# bL21 nanobody: the interface, residue by residue

The most distinctive feature of this site is a lysine on one of the target's strands. Its long side chain lies under two aromatic residues of the binder, while its backbone pairs with the binder's longest loop. The target is bL21 from Ferrimicrobium, a protein of the large ribosomal subunit, and the binder is a nanobody. Everything here, structures and outcomes alike, was computed by a prediction model, and no experiment has tested it.

Target sequence: MYAVVDVGSKQAKVFEGRTVLVERIHALAGDEVSLRPVLFVDDDRVLARSDELARVTVRGEIVDEVKGTKVIGFRYKSKANERKHFGHRQKYTRVKITSIVAE

Starting binder sequence: QVQLVESGGGSVQAGGSLRLSCAASGSTSNVFLMGWFRQAPGKEREGVAALETGDGKTYYADSVKGRFTVSLDNAKNTVYLQMNSLKPEDTALYYCAALAFDGRFPETGYVDIYWGQGTQVTVSA

Co-folded model of the target and the binder:
Amino acid sequence: MYAVVDVGSKQAKVFEGRTVLVERIHALAGDEVSLRPVLFVDDDRVLARSDELARVTVRGEIVDEVKGTKVIGFRYKSKANERKHFGHRQKYTRVKITSIVAE
Amino acid sequence: QVQLVESGGGSVQAGGSLRLSCAASGSTSNVFLMGWFRQAPGKEREGVAALETGDGKTYYADSVKGRFTVSLDNAKNTVYLQMNSLKPEDTALYYCAALAFDGRFPETGYVDIYWGQGTQVTVSA
């Protein structure tokens, strides 16, 4: 059993009782969030129609913020053919999926 | 980076059979689920059948269980939908879909969803 949910501009595969890293959500640790399902899969069905998914509830709890792998980027300056390296670590929100319920 | 091409649609009388094919090409190694969805005129897209590429587990909508079979030919990167005992209610545009993990963000659960163009199935009474 799992769901695929919208998270910002992306979709993520989630399982009840597991954590997922997603794009930063501006919320406090312990806050409950609802995630909109776009697909639900269990042992005997696949749901994708909006009236079916309206009966699917995906809830999570904000755990913490996590920094991802360092991303090496290039900045191109307009007046020179010079490239510069800079470091950046993408910030993610760790969300514990507390329930996936399909009625 | 995944392209899906459906074929095999057509017109058939109730009780007949059709076999749909969906050939996948491109970067298919991260694909974990392939499936069939359908949309009838004036209705929303619904899931029909799906197959996990890892262990071959299959899933079916209640409305098609016992009549439809999904299968995968790994050598051809092709998923099939065998549709038997077709009913007028099965009339729809059938889409192939593939769900793949996003390899650019391996520490996340992110996925990409790829869709085919669709193939029409028409079942007359």
């Amino acid at each position: 059993m799992y769901a695929v949910v919208d998270v910002g501009s992306k979709q993520a595969k989630v399982f009840e009782g597991r954590t997922v890293l997603v794009e930063r959500i501006h919320a406090l640790a312990g806050d409950e969030v609802s995630l909109r399902p776009v697909l639900f899969v269990d042992d005997d069905r696949v749901l994708a129609r909006s009236d079916e998914l309206a009966r699917v509830t995906v809830r999570g709890e904000i755990v913490d913020e996590v920094k991802g792998t360092k991303v090496i980027g290039f900045r191109y300056k307009s007046k020179a053919n010079e490239r510069k390296h800079f470091g950046h670590r993408q910030k993610y929100t760790r969300v514990k999926i507390t329930s996936i319920v399909a009625e | 980076q995944v392209q899906l091409v459906e074929s095999g649609g057509g017109s058939v009388q109730a009780g007949g059979s059709l076999r749909l094919s969906c050939a996948a090409s491109g970067s298919t190694s991260n694909v974990f689920l392939m499936g069939w969805f359908r949309q009838a005129p004036g209705k929303e897209r619904e899931g029909v059948a799906a197959l996990e590429t890892g262990d071959g587990k299959t899933y079916y909508a209640d409305s098609v269980k016992g009549r439809f079979t999904v299968s995968l030919d790994n050598a051809k990167n092709t998923v099939y939908l065998q549709m038997n005992s077709l009913k007028p209610e099965d009339t729809a545009l059938y889409y192939c879909a593939a769900l793949a993990f996003d390899g650019r963000f391996p520490e996340t659960g992110y996925v990409d969803i790829y869709w085919g163009q669709g193939t029409q199935v028409t079942v007359s009474a």

Numbering runs sequentially along each chain. The lysine is target K13. In the starting model, binder F32 (CDR1) and F101 (CDR3) packed on it, and the backbone of binder G109 hydrogen-bonded to its backbone. Elsewhere, binder Y59 (CDR2) covered target V41 to V46, and the framework residues E44 and E46 held target R49 and S50, E46 through a salt bridge with R49.

## CDR1 and CDR3 around K13

Trial 1 was F32M + I113L. F32 packed on target Y2 and K13; I113, late in CDR3, only grazed target Q11. Tagged F32M + I113L, the binder was now predicted to bind the target less readily, so the parent sequence stayed. M32 kept K13 but lost Y2, and L113 had no lasting contact. Binder E52 also lost its hydrogen bond to Y2. A flat aromatic ring probably suits Y2 and K13 better than a flexible methionine, though I113L may have contributed.

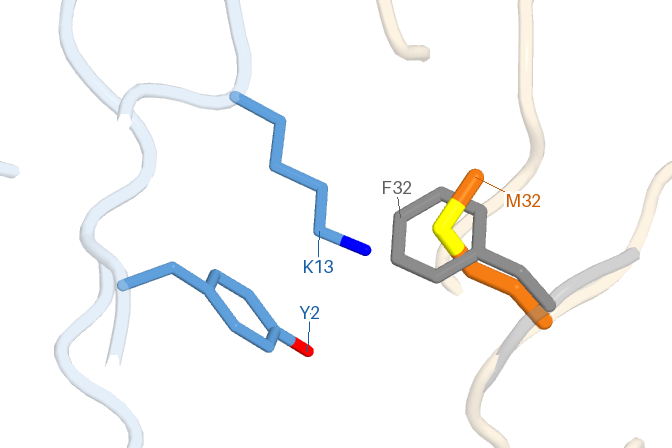
Trial 1: F32M beside target Y2 and K13, with the old side chain in gray, the new one in orange and the target's residues in blue. Dashes in these pictures mark polar contacts in a single prediction; the discussion ignores those that don't recur across predictions.

Trial 2 was L33I + Y110K. L33 (CDR1) lightly touched target Y2 and L39. Y110, near the tip of CDR3, packed on K10, A12 and V22, and its side chain hydrogen-bonded to the backbone of E23. The binding call on the pair was a predicted strong weakening relative to the parent sequence, which was kept. The model gave no reliable placement for the variant, so there are no new contacts to read. One plausible cause is that K110 brought a positive charge towards target K10.

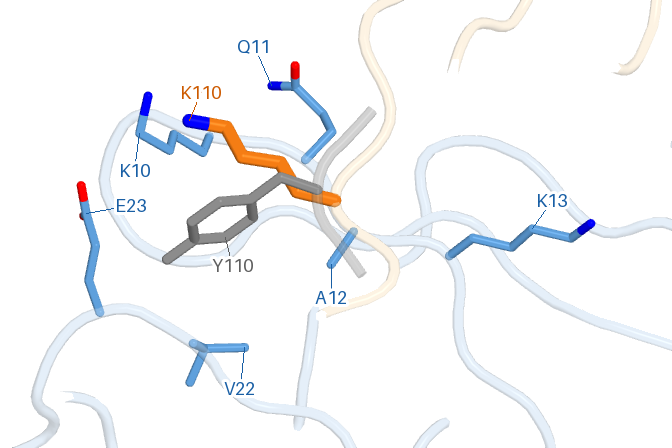
Trial 2: Y110K laid onto the earlier design's pose, with target K10, Q11, A12, K13, V22 and E23.

## The tip of CDR3

Trial 3 was E107Y + Y110Q. E107 packed on target L21, and Y110 made the contacts described above. The flag on E107Y + Y110Q was for a large predicted loss of affinity, and the parent sequence stayed. Y107 made only slight contact with T19, and Q110 skimmed several residues without settling on any. New contacts from binder T108 and V111 did not make up for this. Glutamine has no aromatic ring to lay against the surface, which may be part of the reason, but the two mutations cannot be separated.

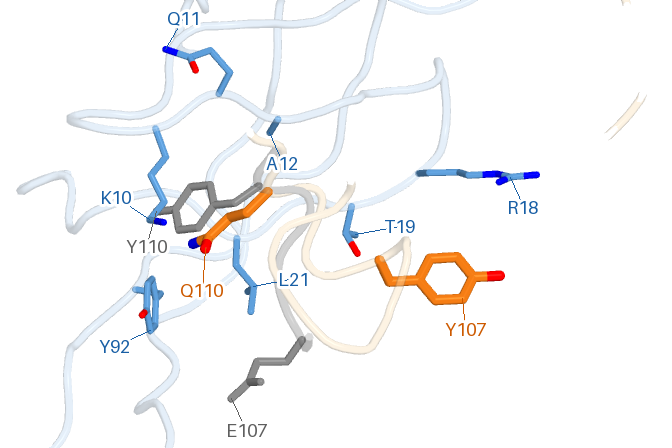
Trial 3: E107Y and Y110Q, with target K10, Q11, A12, R18, T19, L21 and Y92.

Trial 4 was G109S + Y110L. G109 contributed its backbone hydrogen bond with K13, and Y110 its packing and side-chain hydrogen bond. A curator's note would read that, with G109S + Y110L in place, the binder was predicted to bind the target worse; the parent sequence was kept. S109 held the K13 pairing, added one with L21 and packed on V20. L110 still packed on K10 and V22, and binder D112 gained a salt bridge with K10. The added contacts do not explain the decline; losing the aromatic ring at 110 may.

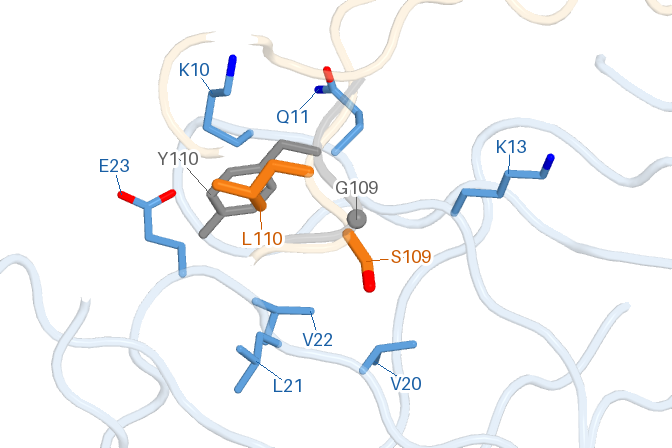
Trial 4: G109S and Y110L, with target K10, Q11, K13, V20, L21, V22 and E23.

Trial 5 was G109R + Y110Q, at the same two positions and so with the same starting contacts. For this entry, predicted binding deteriorated relative to the parent sequence, which stayed in place. R109 kept the backbone pairing with K13, while Q110 packed on K10 alone. E52 lost its hydrogen bond to Y2, and E107 its packing on L21. An arginine is probably a poor match for a surface that already carries K10 and K13, although Y110Q may have done as much harm.

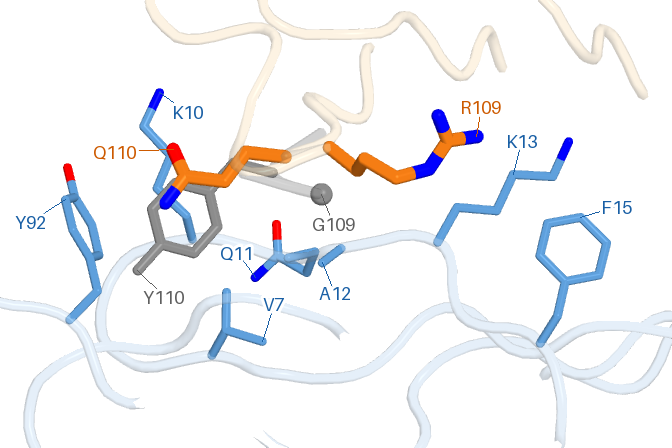
Trial 5: G109R and Y110Q, with target V7, K10, Q11, A12, K13, F15 and Y92.

## CDR2 and the CDR3 loop

Trial 6 was E52V + T108W. E52 (CDR2) hydrogen-bonded to target Y2, and T108 (CDR3) packed on L21 and Y92. Tagged E52V + T108W, the binder was now predicted to bind the target far less readily, and the parent sequence was retained. Neither new residue had a trustworthy placement. Tryptophan is much larger than threonine and may not have fitted against L21 and Y92, but E52V could also be responsible.

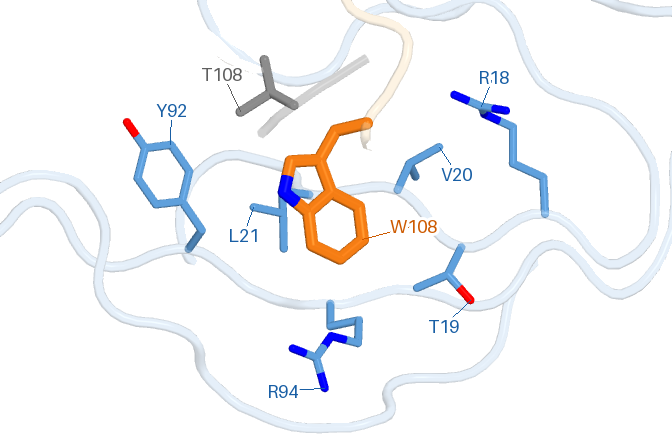
Trial 6: T108W, with target R18, T19, V20, L21, Y92 and R94.

Trial 7 was G109D + I113P. G109 paired with K13 through its backbone, and I113 brushed Q11. The binding call was again a strong weakening, as predicted, relative to the parent sequence, which was not replaced. The model did not settle on a dependable pose, so contacts cannot explain the result. Proline stiffens a backbone, and that may have disturbed a loop that binds partly through its backbone.

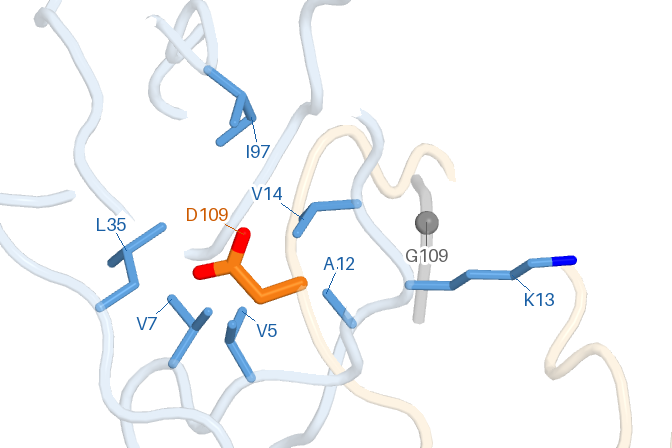
Trial 7: G109D laid onto the earlier design's pose, with target V5, V7, A12, K13, V14, L35 and I97.

Trial 8 was Y110Q + V111T. Y110 had its contacts with K10, A12, V22 and E23; V111 packed on Q11 and paired with it backbone to backbone. The flag on Y110Q + V111T was for a large predicted loss of affinity, and the parent sequence stayed. No placement was reliable enough to interpret. Both mutations made the loop more polar where it had packed on the target, which is a possible cause.

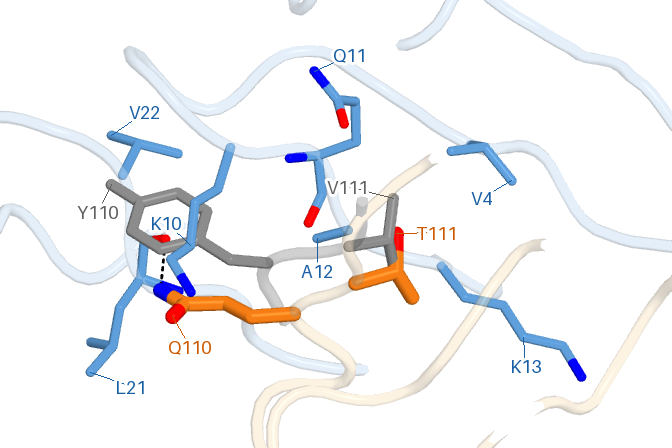
Trial 8: Y110Q and V111T, with target V4, K10, Q11, A12, K13, L21 and V22.

## CDR3 beside K10 and K13

Trial 9 was D102Y + I113K. D102 (CDR3) sat close to target K10 with little contact, and I113 grazed Q11. With D102Y + I113K in place, the binder was predicted, in a curator's terms, to bind the target worse, and the parent sequence was kept. Y102 did pack on K10, K113 still only grazed Q11, and E52 lost its hydrogen bond to Y2. The better contact with K10 does not account for the result; the extra positive charge of K113 on a lysine-bearing site may have counted against it.

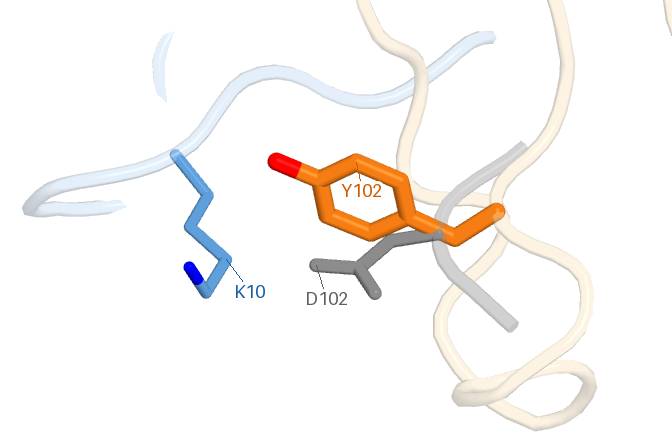
Trial 9: D102Y beside target K10.

Trial 10 was G109D + Y110F. G109 offered the K13 backbone pairing, and Y110 its packing and its side-chain hydrogen bond to E23. For this entry, predicted binding persisted essentially unchanged relative to the parent sequence, and the pair was not carried forward. D109 kept the pairing with K13. F110 packed on K10, V22 and Y92, V111 gained packing on A12 and K13, and E107 lost L21. Keeping an aromatic ring at 110 may have offset the lost hydrogen bond.

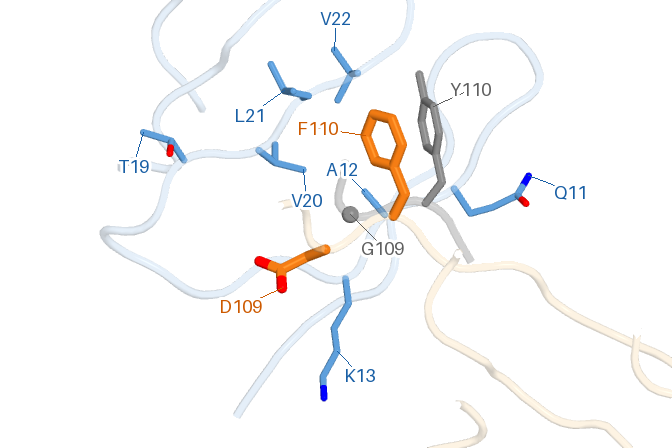
Trial 10: G109D and Y110F, with target Q11, A12, K13, T19, V20, L21 and V22.

## CDR2 facing Y2 and D43

Trial 11 was E52D + G109D. E52 hydrogen-bonded to Y2, and G109 paired with K13. Tagged E52D + G109D, the binder was now predicted to bind the target more readily, and the pair became the new parent sequence. D52 had no steady contact, while D109 kept the backbone pairing. E107 gained a salt bridge with target R94, and T108 packed on V20 and hydrogen-bonded through its side chain to the backbone of L21. Y110 let go of V22 and E23. An acid at 109 may suit this basic surface, but no salt bridge from D109 was seen, and the share of each mutation is unknown.

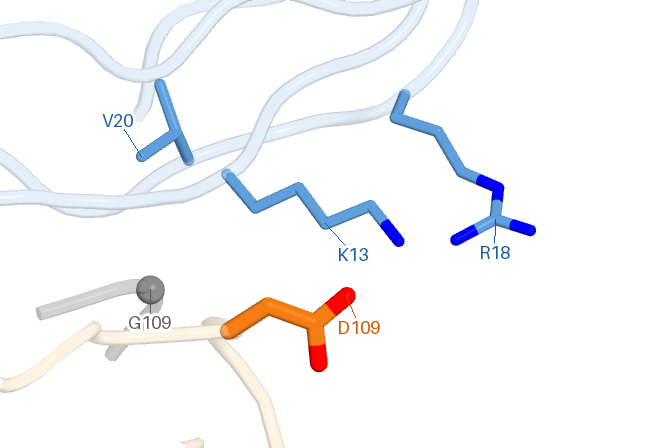
Trial 11: G109D, with target K13, R18 and V20.

Trial 12 was K57H + D102Q. In the new parent sequence, K57 (CDR2) packed on target D43 and formed a salt bridge with it, while D102 stayed in slight contact with K10. The binding call was predicted to be about unchanged relative to the parent sequence, and neither mutation was adopted. H57 hydrogen-bonded through its side chain to the backbone of D43, Q102 still only skimmed K10, and T108 lost V20. The new hydrogen bond may have made up for the missing salt bridge.

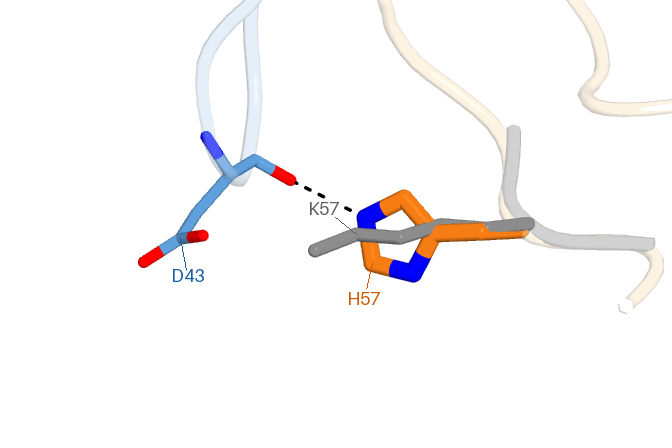
Trial 12: K57H beside target D43.

## The start of CDR3 against L39

Trial 13 was L99F + F101L. L99, early in CDR3, lightly touched target V4 and L39, and F101 packed on K13. The flag on L99F + F101L was for a predicted gain in affinity, and both mutations were carried into the parent sequence. F99 packed on L39, L101 still packed on K13, and V111 gained packing on V4 and Q11. Binder F37 lost L39, and T108 lost V20. The larger phenylalanine probably covers greasy L39 better than leucine did, though the pair was tested only together.

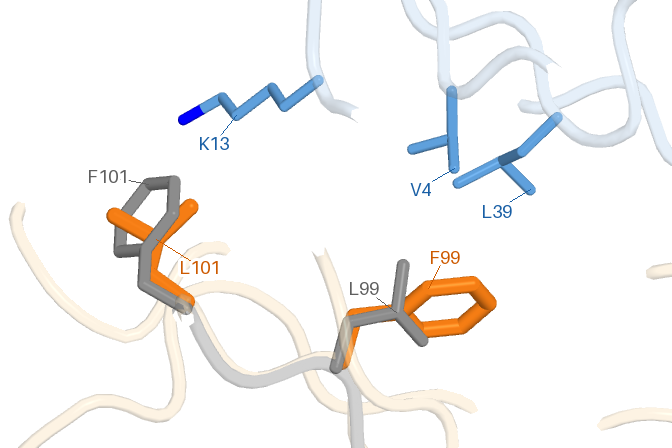
Trial 13: L99F and F101L, with target V4, K13 and L39.

Trial 14 was L33W + I113H. L33 lightly touched Y2, L39 and V41; I113 grazed Q11. With L33W + I113H in place, a curator would note that the binder was predicted to bind the target much worse, and the parent sequence stayed. W33 packed on L39 and V46, yet E44 lost its hydrogen bond to the backbone of S50, E107 its salt bridge with R94, and T108 its hydrogen bond to L21. The bulk of tryptophan may have gained local packing at the expense of contacts elsewhere.

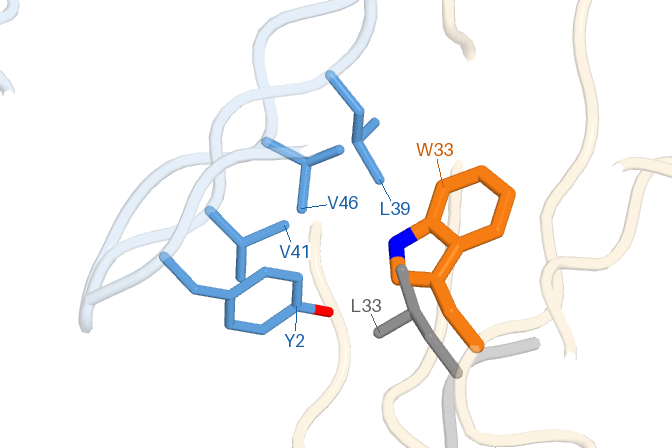
Trial 14: L33W, with target Y2, L39, V41 and V46.

## The outer edges: Y59 and F32

Trial 15 was Y59D + Y110R. Y59 packed on V41, D43, R45 and V46; in this parent sequence Y110 packed on V7 and K10, and its side chain hydrogen-bonded to the backbone of L21. For this entry, predicted binding deteriorated greatly relative to the parent sequence, which was kept. D59 retained only V46. R110 held V7 and the hydrogen bond but lost K10, and the E107 salt bridge and T108 hydrogen bond also went. An acid at 59 sits badly beside the target's own D42, D43 and D44, a likely though unisolated cause.

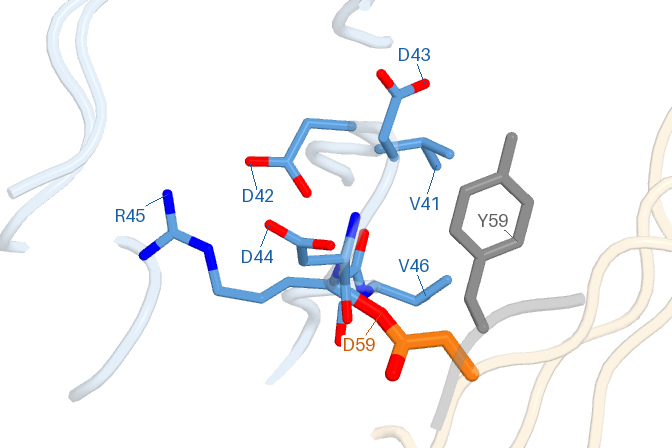
Trial 15: Y59D, with target V41, D42, D43, D44, R45 and V46.

Trial 16 was F32M + F99N. F32 packed on Y2 and K13, and F99 on L39. Tagged F32M + F99N, the binder was now predicted to bind the target far less readily, and the parent sequence stood. Neither new residue was placed with any certainty. Swapping a phenylalanine for polar asparagine next to L39 probably hurt, and losing the ring at 32 may have added to it.

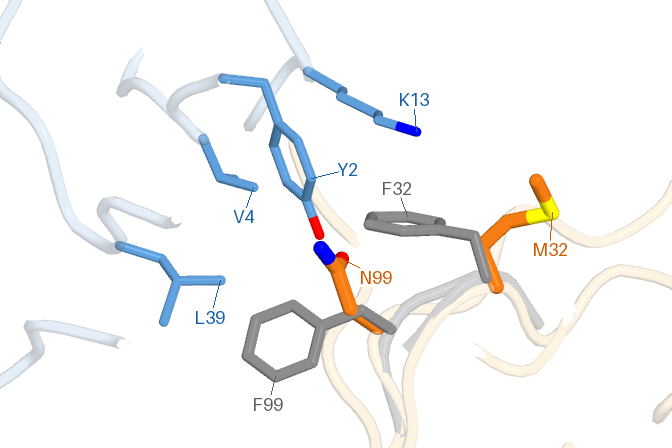
Trial 16: F32M and F99N laid onto the earlier design's pose, with target Y2, V4, K13 and L39.

The best design overall was therefore the one reached in trial 13, carrying E52D + G109D + L99F + F101L. It was predicted to bind far better than the starting binder.

Final binder sequence: QVQLVESGGGSVQAGGSLRLSCAASGSTSNVFLMGWFRQAPGKEREGVAALDTGDGKTYYADSVKGRFTVSLDNAKNTVYLQMNSLKPEDTALYYCAAFALDGRFPETDYVDIYWGQGTQVTVSA

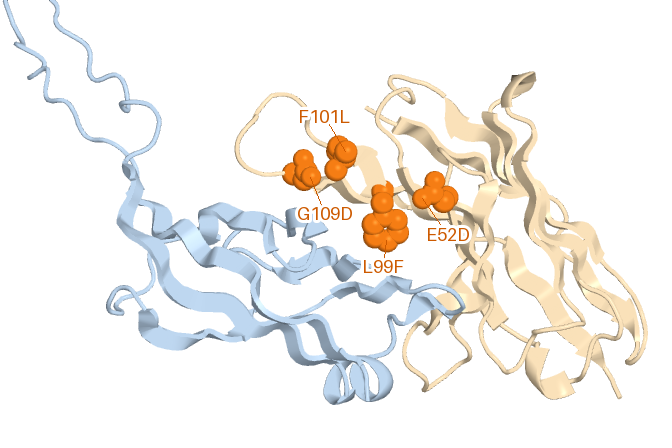
The whole final complex, with the target in pale blue, the binder in pale orange and the side chains that differ from the start as orange spheres.

## What this target wants from a binder

The predictions favor an aromatic residue at binder position 110, over target K10. Lysine, glutamine, leucine and arginine there all came with weaker predicted binding, while phenylalanine held level, so the ring seems to matter more than the tyrosine's hydrogen bond. Every one of those trials changed a second residue, so this remains a strong hint.

They also favor phenylalanine at 32, against Y2 and K13, and at 99, against L39. At 101, leucine was enough to cover K13. Y59 is best left as a large aromatic, since the neighbouring target aspartates argue against an acid there.

At 109 the backbone pairing with K13 survived in every variant that could be placed. Aspartate is acceptable and perhaps helpful, whereas serine and arginine appeared only in weaker designs. The hydrogen bond from E52 to Y2 looks dispensable, because the design improved without it. E107 is worth keeping for its salt bridge with R94, and K57 sits well by D43, although histidine did about as well alongside D102Q.

The changes to avoid are bulk at 33 or 108, added positive charge near K10 and K13, and proline at 113; each rests on paired mutations. The contacts of E44 and E46 with R49 and S50 were never tested by mutation, and the cautious choice is to leave them alone.